# Interface substitutions in a minibinder against 5-formyltetrahydrofolate cyclo-ligase

The target was 5-formyltetrahydrofolate cyclo-ligase from *Shewanella*.

Target sequence: MNRDFIRRHIRQERKSYTQAEQHQLSLIACRHMLAEIQQKNAQTVALYISHDGELATQKLIEALWHIGVKTYLPRIHPFSKGNLLFLHYHAESKMVFNQYGIAEPALSVQDIIPVNKLDMIVTPLVAFDDKGNRMGMGGGYYDRTLCQVIDGKPLAVGFAHDCQQVSQLPVEYWDVPLPIIITPTRRISCI

Starting binder sequence: DEENKPDKPFNFSPESLRLLNEVIDRAYDNRESGGEEKLEELMRKLFRAESDEEFKRLAEEFLAQ

This is the structural model for those sequences.
Amino acid sequence: MNRDFIRRHIRQERKSYTQAEQHQLSLIACRHMLAEIQQKNAQTVALYISHDGELATQKLIEALWHIGVKTYLPRIHPFSKGNLLFLHYHAESKMVFNQYGIAEPALSVQDIIPVNKLDMIVTPLVAFDDKGNRMGMGGGYYDRTLCQVIDGKPLAVGFAHDCQQVSQLPVEYWDVPLPIIITPTRRISCI
Amino acid sequence: DEENKPDKPFNFSPESLRLLNEVIDRAYDNRESGGEEKLEELMRKLFRAESDEEFKRLAEEFLAQ
Repeated sequence: MNRDFIRRHIRQERKSYTQAEQHQLSLIACRHMLAEIQQKNAQTVALYISHDGELATQKLIEALWHIGVKTYLPRIHPFSKGNLLFLHYHAESKMVFNQYGIAEPALSVQDIIPVNKLDMIVTPLVAFDDKGNRMGMGGGYYDRTLCQVIDGKPLAVGFAHDCQQVSQLPVEYWDVPLPIIITPTRRISCI
Repeated sequence: DEENKPDKPFNFSPESLRLLNEVIDRAYDNRESGGEEKLEELMRKLFRAESDEEFKRLAEEFLAQ
């Protein structure tokens, strides 16, 4: 089964949830992710604004703000093609659209967090397996980000619907597996 | 499939990108101290740099402060 088929199939499945189902599953998964963040005492957490049927992240972001955790959103690196910068995200953050039509925070150098200063990266994905392998939409941005992890910091945690699990993903030598994946029903330890 | 391919170097040298990372590290370490105007000015200059040498010089000058 090739990668394009897996992506189309999974994206179709996760977009098939009703609005009420998506809301409920997202709340459940957000509670699990919040518990993980608190258990790890993470104070600087990168995540994303959900789209395309992904688990909704806005309630998680708001909950993190309430307990004093700083949140960061990705943007395309203006000087290093194929790479991300992570910028502090708060209620007054300015958002712009990138070349792919995806919202990202406006560039401000004082808002940038170096990847090695992040405690945790809540990592988007399209598909995963029980070994922590992941498959994204393309571009390799998160693969290049996760290659910067040293001694388990930042801790990469997948955040996905249960339907995004497949039995086995093809693996390349440059792929970086996730140590933890959180779904509405499970916390999967993949190490 | 383009999503998992390793990236290639672009116009700026690895040394220039490393210096930018040092600027970012310093900005992060001093994020509560002010100085936003100097950082924004530096960033505008870096976007307009016409050579790797100019980019590197701008970053080094900031780091020397």

All structures and effects on binding described here came from computation rather than measurement.

## The binder's helices and the target segment from Val109 to Lys117

The binder with E36M was expected to bind the target far more avidly than its parent, the starting design. In the binder's second helix, Glu36 had rested against target Gln110, whereas Met36 formed a backbone hydrogen bond to it. The pose shifted: binder Glu40 gained contact with target Val109 and a hydrogen bond to Gln110, while binder Ile24 drew away from target Ile112 and Pro114. An uncharged, flexible side chain may have let the helix settle more favorably. This design became the parent.

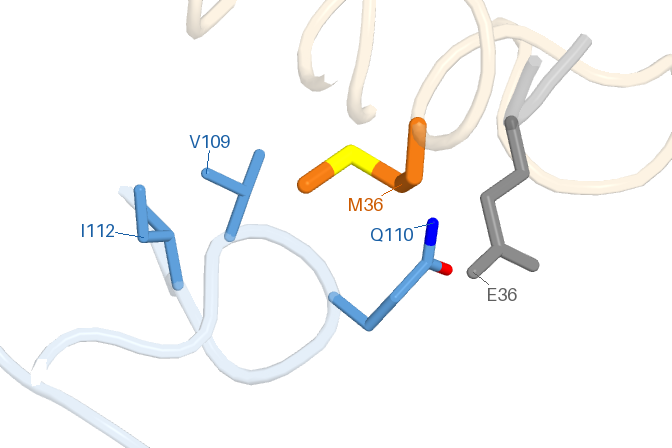
E36M near target Val109, Gln110 and Ile112, with the earlier binder superposed on the new pose, the old side chain gray, the new one orange and target residues blue. Here and below, any dashes link polar atoms that lie close in one sampled model; the description keeps to bonds found in a majority of the models.

With E2D and Y28F, the binder was predicted to bind much as before. Binder position 2 had no lasting contact in either form, and Phe28 lay against target Ile113, Pro114 and Lys117 just as Tyr28 had. The tyrosine hydroxyl therefore seemed dispensable on this surface. The parent was retained.

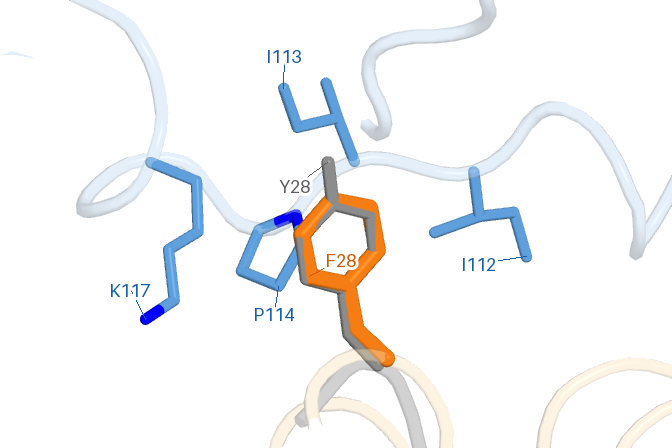
Y28F beside target Ile112, Ile113, Pro114 and Lys117.

For E37S with L39W, the prediction was looser binding. Binder Ser37 gave up the glutamate's marginal contact with target Gln110, and Trp39 only grazed target Val109, against which Leu39 had fitted. As the pose moved, binder Asp29 lost its salt bridge to target Lys117, binder Phe47 left target Leu107, and binder Glu40 switched its hydrogen bond from target Gln110 to Ser108. The indole may have been too bulky for the site, although it was not tested alone. Neither substitution was kept.

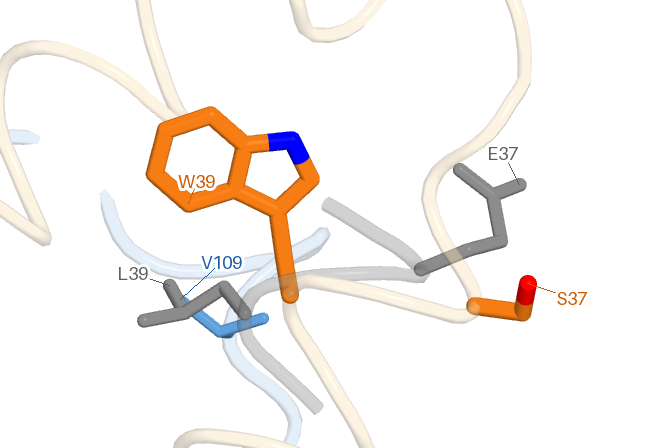
L39W and E37S with target Val109, the earlier binder superposed on the new pose.

## The binder's N-terminal loop and target Phe79

The design with E3L and D7P was expected to bind more avidly than the parent. Neither acidic residue had engaged the target steadily. Binder Pro7 now lay against target Phe79, binder Leu3 brushed target Leu107 and Val109, and binder Asn4 gained a hydrogen bond to the Leu107 backbone. Proline restricts a loop's motion and offers a nonpolar ring to an aromatic partner, which may have helped, though the contributions of the two substitutions could not be separated. Both were carried forward.

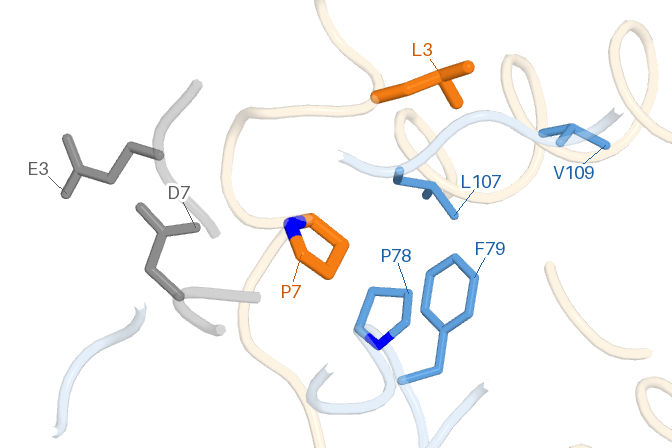
D7P and E3L with target Pro78, Phe79, Leu107 and Val109, the earlier binder superposed on the new pose.

With N4D, P9V and F12V, the binder was predicted to bind more avidly than its new parent. Binder Asp4 lost the asparagine's hydrogen bond to target Leu107, while Val9 came within light contact of target Phe79, which Pro9 had not held. Binder Val12 preserved the contact that Phe12 had made with Phe79, and both it and binder Asn11 formed backbone-to-backbone hydrogen bonds with that residue. Binder Leu17 meanwhile moved from Phe79 to target His77. The main-chain pairing plausibly outweighed the lost bond, but no single substitution could be credited. All three entered the parent.

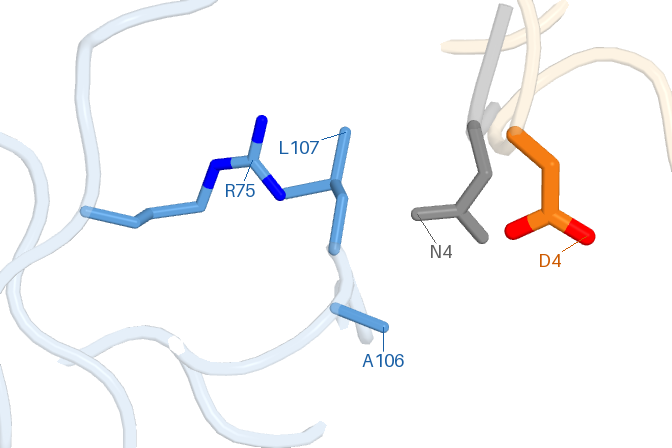
N4D near target Arg75, Ala106 and Leu107.

For F10Q, V12I and M43F together, modelled binding resembled that of the parent. Binder Gln10 skimmed target Pro78 to Lys81, where Phe10 had leaned on Phe79, and Ile12 reproduced the valine's contacts. Binder Phe43 extended the methionine's contacts with target Phe79 and Val109 to Leu107 and Ile112, but binder Met36 lost its hydrogen bond. Gains and losses may have cancelled, and the parent was unchanged.

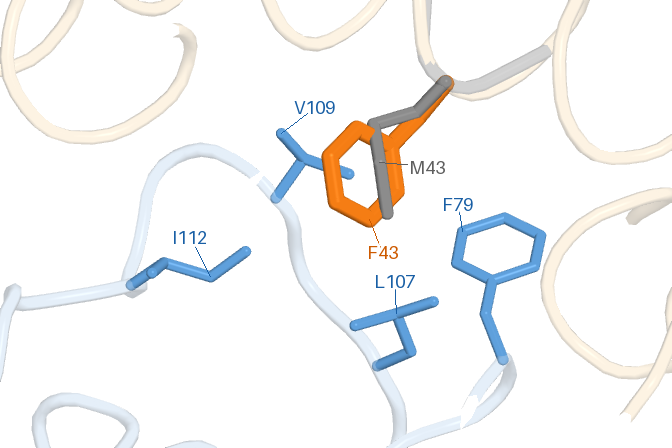
M43F among target Phe79, Leu107, Val109 and Ile112.

## The margins of the interface

The binder with L17F and D25H was expected to bind about as avidly as the parent. In its first helix, Phe17 kept the leucine's contacts with target His77 and Ser80 and added Asn83. Binder His25 sat against target Pro114 and Asn116, which Asp25 had scarcely reached. The contacts did not explain why this added surface brought no benefit, and the pair was not adopted.

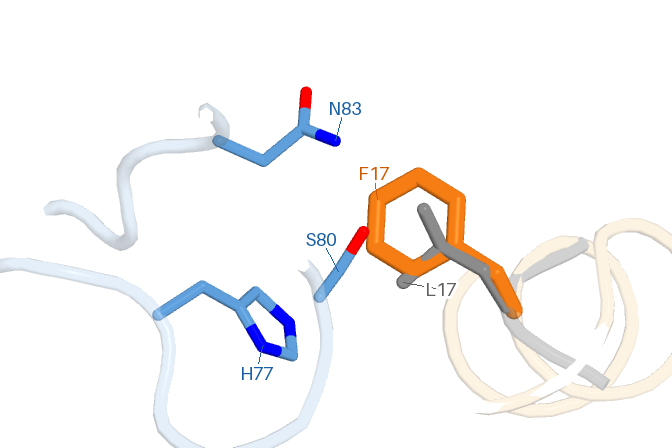
L17F beside target His77, Ser80 and Asn83.

With F10L and E37V, predicted binding stayed about the same. Binder Leu10 replaced the phenylalanine's firm contact on target Phe79 with glancing contacts from Pro78 to Lys81, and binder Asn11 lost its backbone hydrogen bond. Binder Val37, like the glutamate, hardly met target Gln110. The loop apparently tolerated some local loosening. Neither substitution was carried forward.

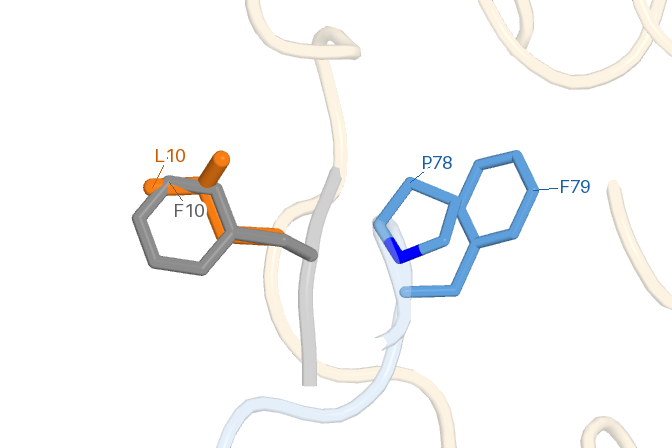
F10L next to target Pro78 and Phe79.

As for E37F alone, the binder was computed to bind much like the parent, which was retained. Binder Phe37 made fuller contact with target Gln110 than Glu37 had, suggesting that covering this polar side chain with a ring offered little.

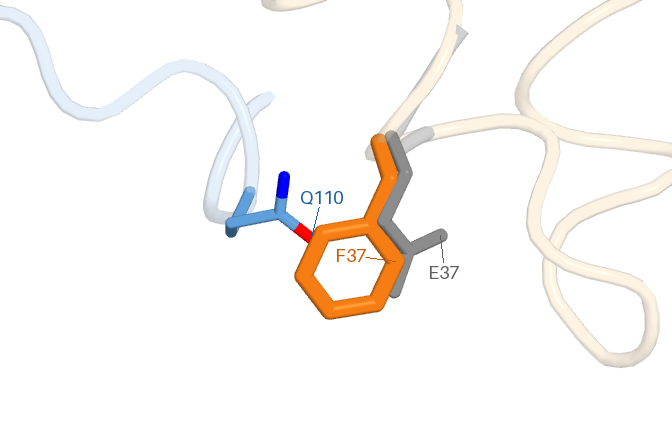
E37F next to target Gln110.

## The surface spanning target Phe79, Leu107 and Val109

The design with M43V was expected to bind about as avidly as the parent. Binder Met43 had bridged target Phe79 and Val109, whereas the shorter valine reached only Val109. Other binder residues surrounding Phe79 may have made the lost contact redundant. Methionine remained in the parent.

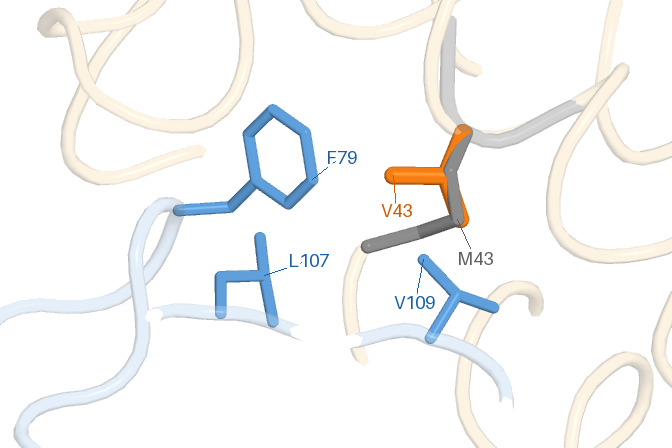
M43V with target Phe79, Leu107 and Val109.

With F10L and F55Y, the binder was predicted to bind much as before. Binder Leu10 again traded close contact with target Phe79 for a light touch along that loop, and the Asn11 hydrogen bond again disappeared. In the binder's third helix, Tyr55 met Phe79 as Phe55 had, so the added hydroxyl appeared to be accommodated. The parent stood.

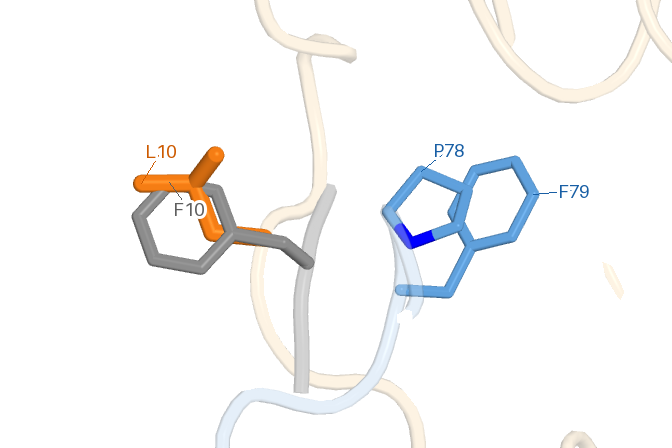
F10L beside target Pro78 and Phe79.

For P7E, I24F and E37D, the prediction was looser binding than the parent's. Binder Glu7 abandoned the proline's contact with target Phe79 and only brushed Lys81, while binder Asn11 lost its backbone bond. Binder Phe24 firmed up the isoleucine's faint contacts with target Leu85 and Ile112, and binder Asp37 hydrogen-bonded to target Gln110. Loss of Pro7 was a plausible cause, consistent with the earlier gain when proline replaced an acidic residue, although neither design isolated it. These substitutions were discarded.

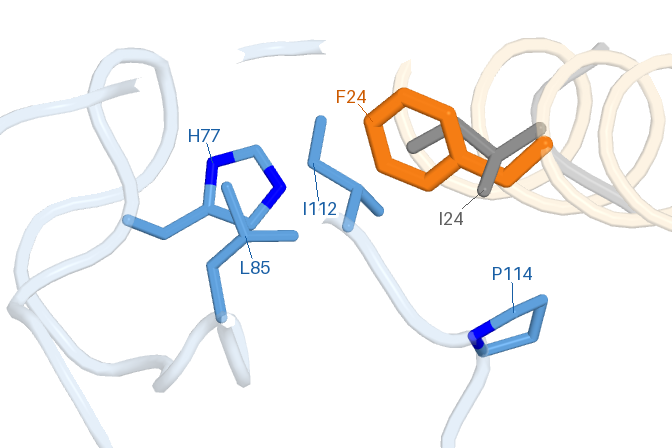
I24F among target His77, Leu85, Ile112 and Pro114.

The binder with E40R, M43L and F47R was expected to bind less avidly than the parent. Binder Arg40 and Leu43 both stayed on target Val109, but the former lost the glutamate's hydrogen bond to Gln110 and the latter the methionine's contact with Phe79. Binder Met36 also lost its hydrogen bond. Binder Phe47 had covered target Pro78, Phe79 and Leu107, whereas Arg47 merely grazed Phe79. Since position 43 had tolerated valine, the arginines were the likelier causes, one removing a polar link and the other placing charge at a nonpolar patch. The parent was kept.

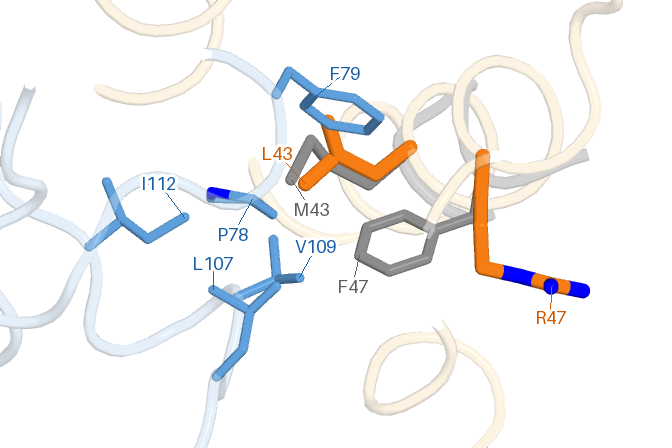
M43L and F47R with target Pro78, Phe79, Leu107, Val109 and Ile112.

With F10Y and E37T, predicted binding was essentially unchanged. Binder Tyr10 broadened the phenylalanine's contact with target Phe79 to include Pro78, Ser80 and Lys81, and binder Thr37 turned a marginal contact with target Gln110 into a hydrogen bond. Such polar contacts may only have repaid the cost of displacing water. Neither substitution was adopted.

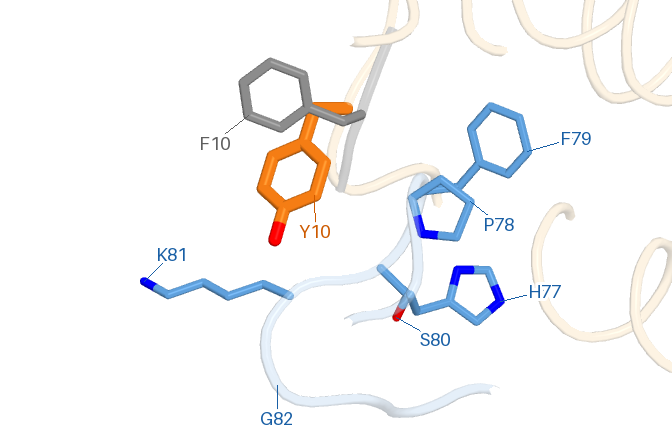
F10Y along the target stretch from His77 to Gly82.

As for L3V with L46I, the binder was computed to bind more loosely than the parent. Binder Val3 settled on target Leu107, which Leu3 had only brushed, and binder Ile46 contacted target Phe79 as Leu46 had. However, binder Pro7 left Phe79, and binder Asn11 and Val12 both lost their backbone bonds to it. Because losing the Asn11 bond had been tolerated elsewhere, this wider release of the loop probably mattered, though either β-branched replacement could have caused it. Both were discarded.

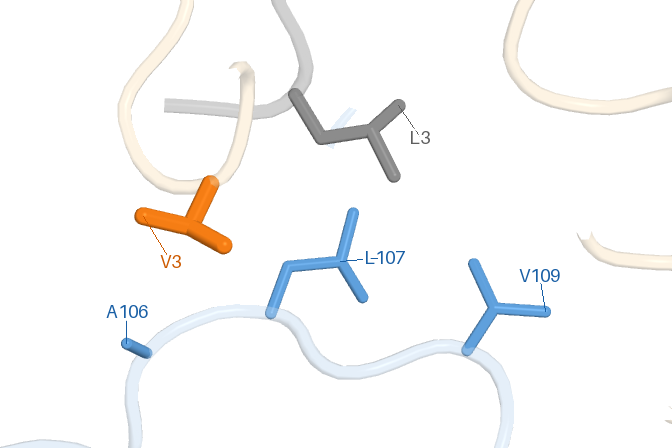
L3V near target Ala106, Leu107 and Val109.

## The interface as a whole

The best design combined E3L, N4D, D7P, P9V, F12V and E36M, and was predicted to bind far more tightly than the starting binder, with a confidently modelled interface.

Final binder sequence: DELDKPPKVFNVSPESLRLLNEVIDRAYDNRESGGMEKLEELMRKLFRAESDEEFKRLAEEFLAQ

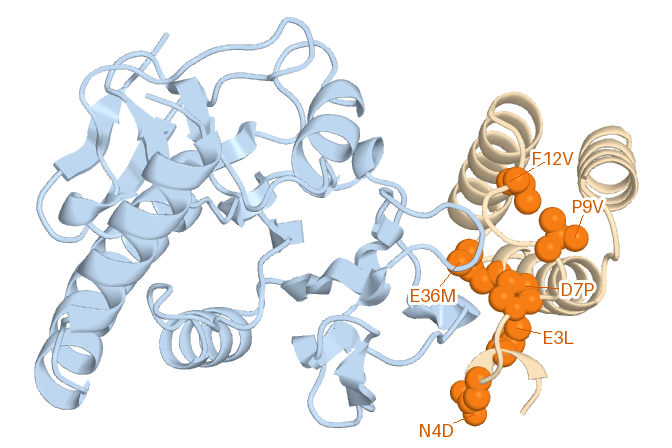
The final complex, with the target pale blue, the binder pale orange and side chains that differ from the start shown as orange spheres.

The predictions favored a binder that enclosed target Phe79 in nonpolar side chains, including Pro7, Val12, Leu20, Leu46, Phe47 and an aromatic residue at position 55, and that paired its loop backbone with Phe79, particularly through Val12. At target Val109 and Gln110, they favored binder Met36 over glutamate, alongside the aliphatic Leu39 and the hydrogen-bonding Glu40. An aromatic ring at binder position 28 and the acidic Asp29 completed the interface near target Lys117.

Binder positions 10, 37 and 43 accepted varied side chains, and extra contact there brought no predicted gain. The changes that the predictions argued against, each seen only in combination, were an acidic residue at position 7, tryptophan at 39, arginines at 40 and 47, and substitutions that released the binder's loop from target Phe79.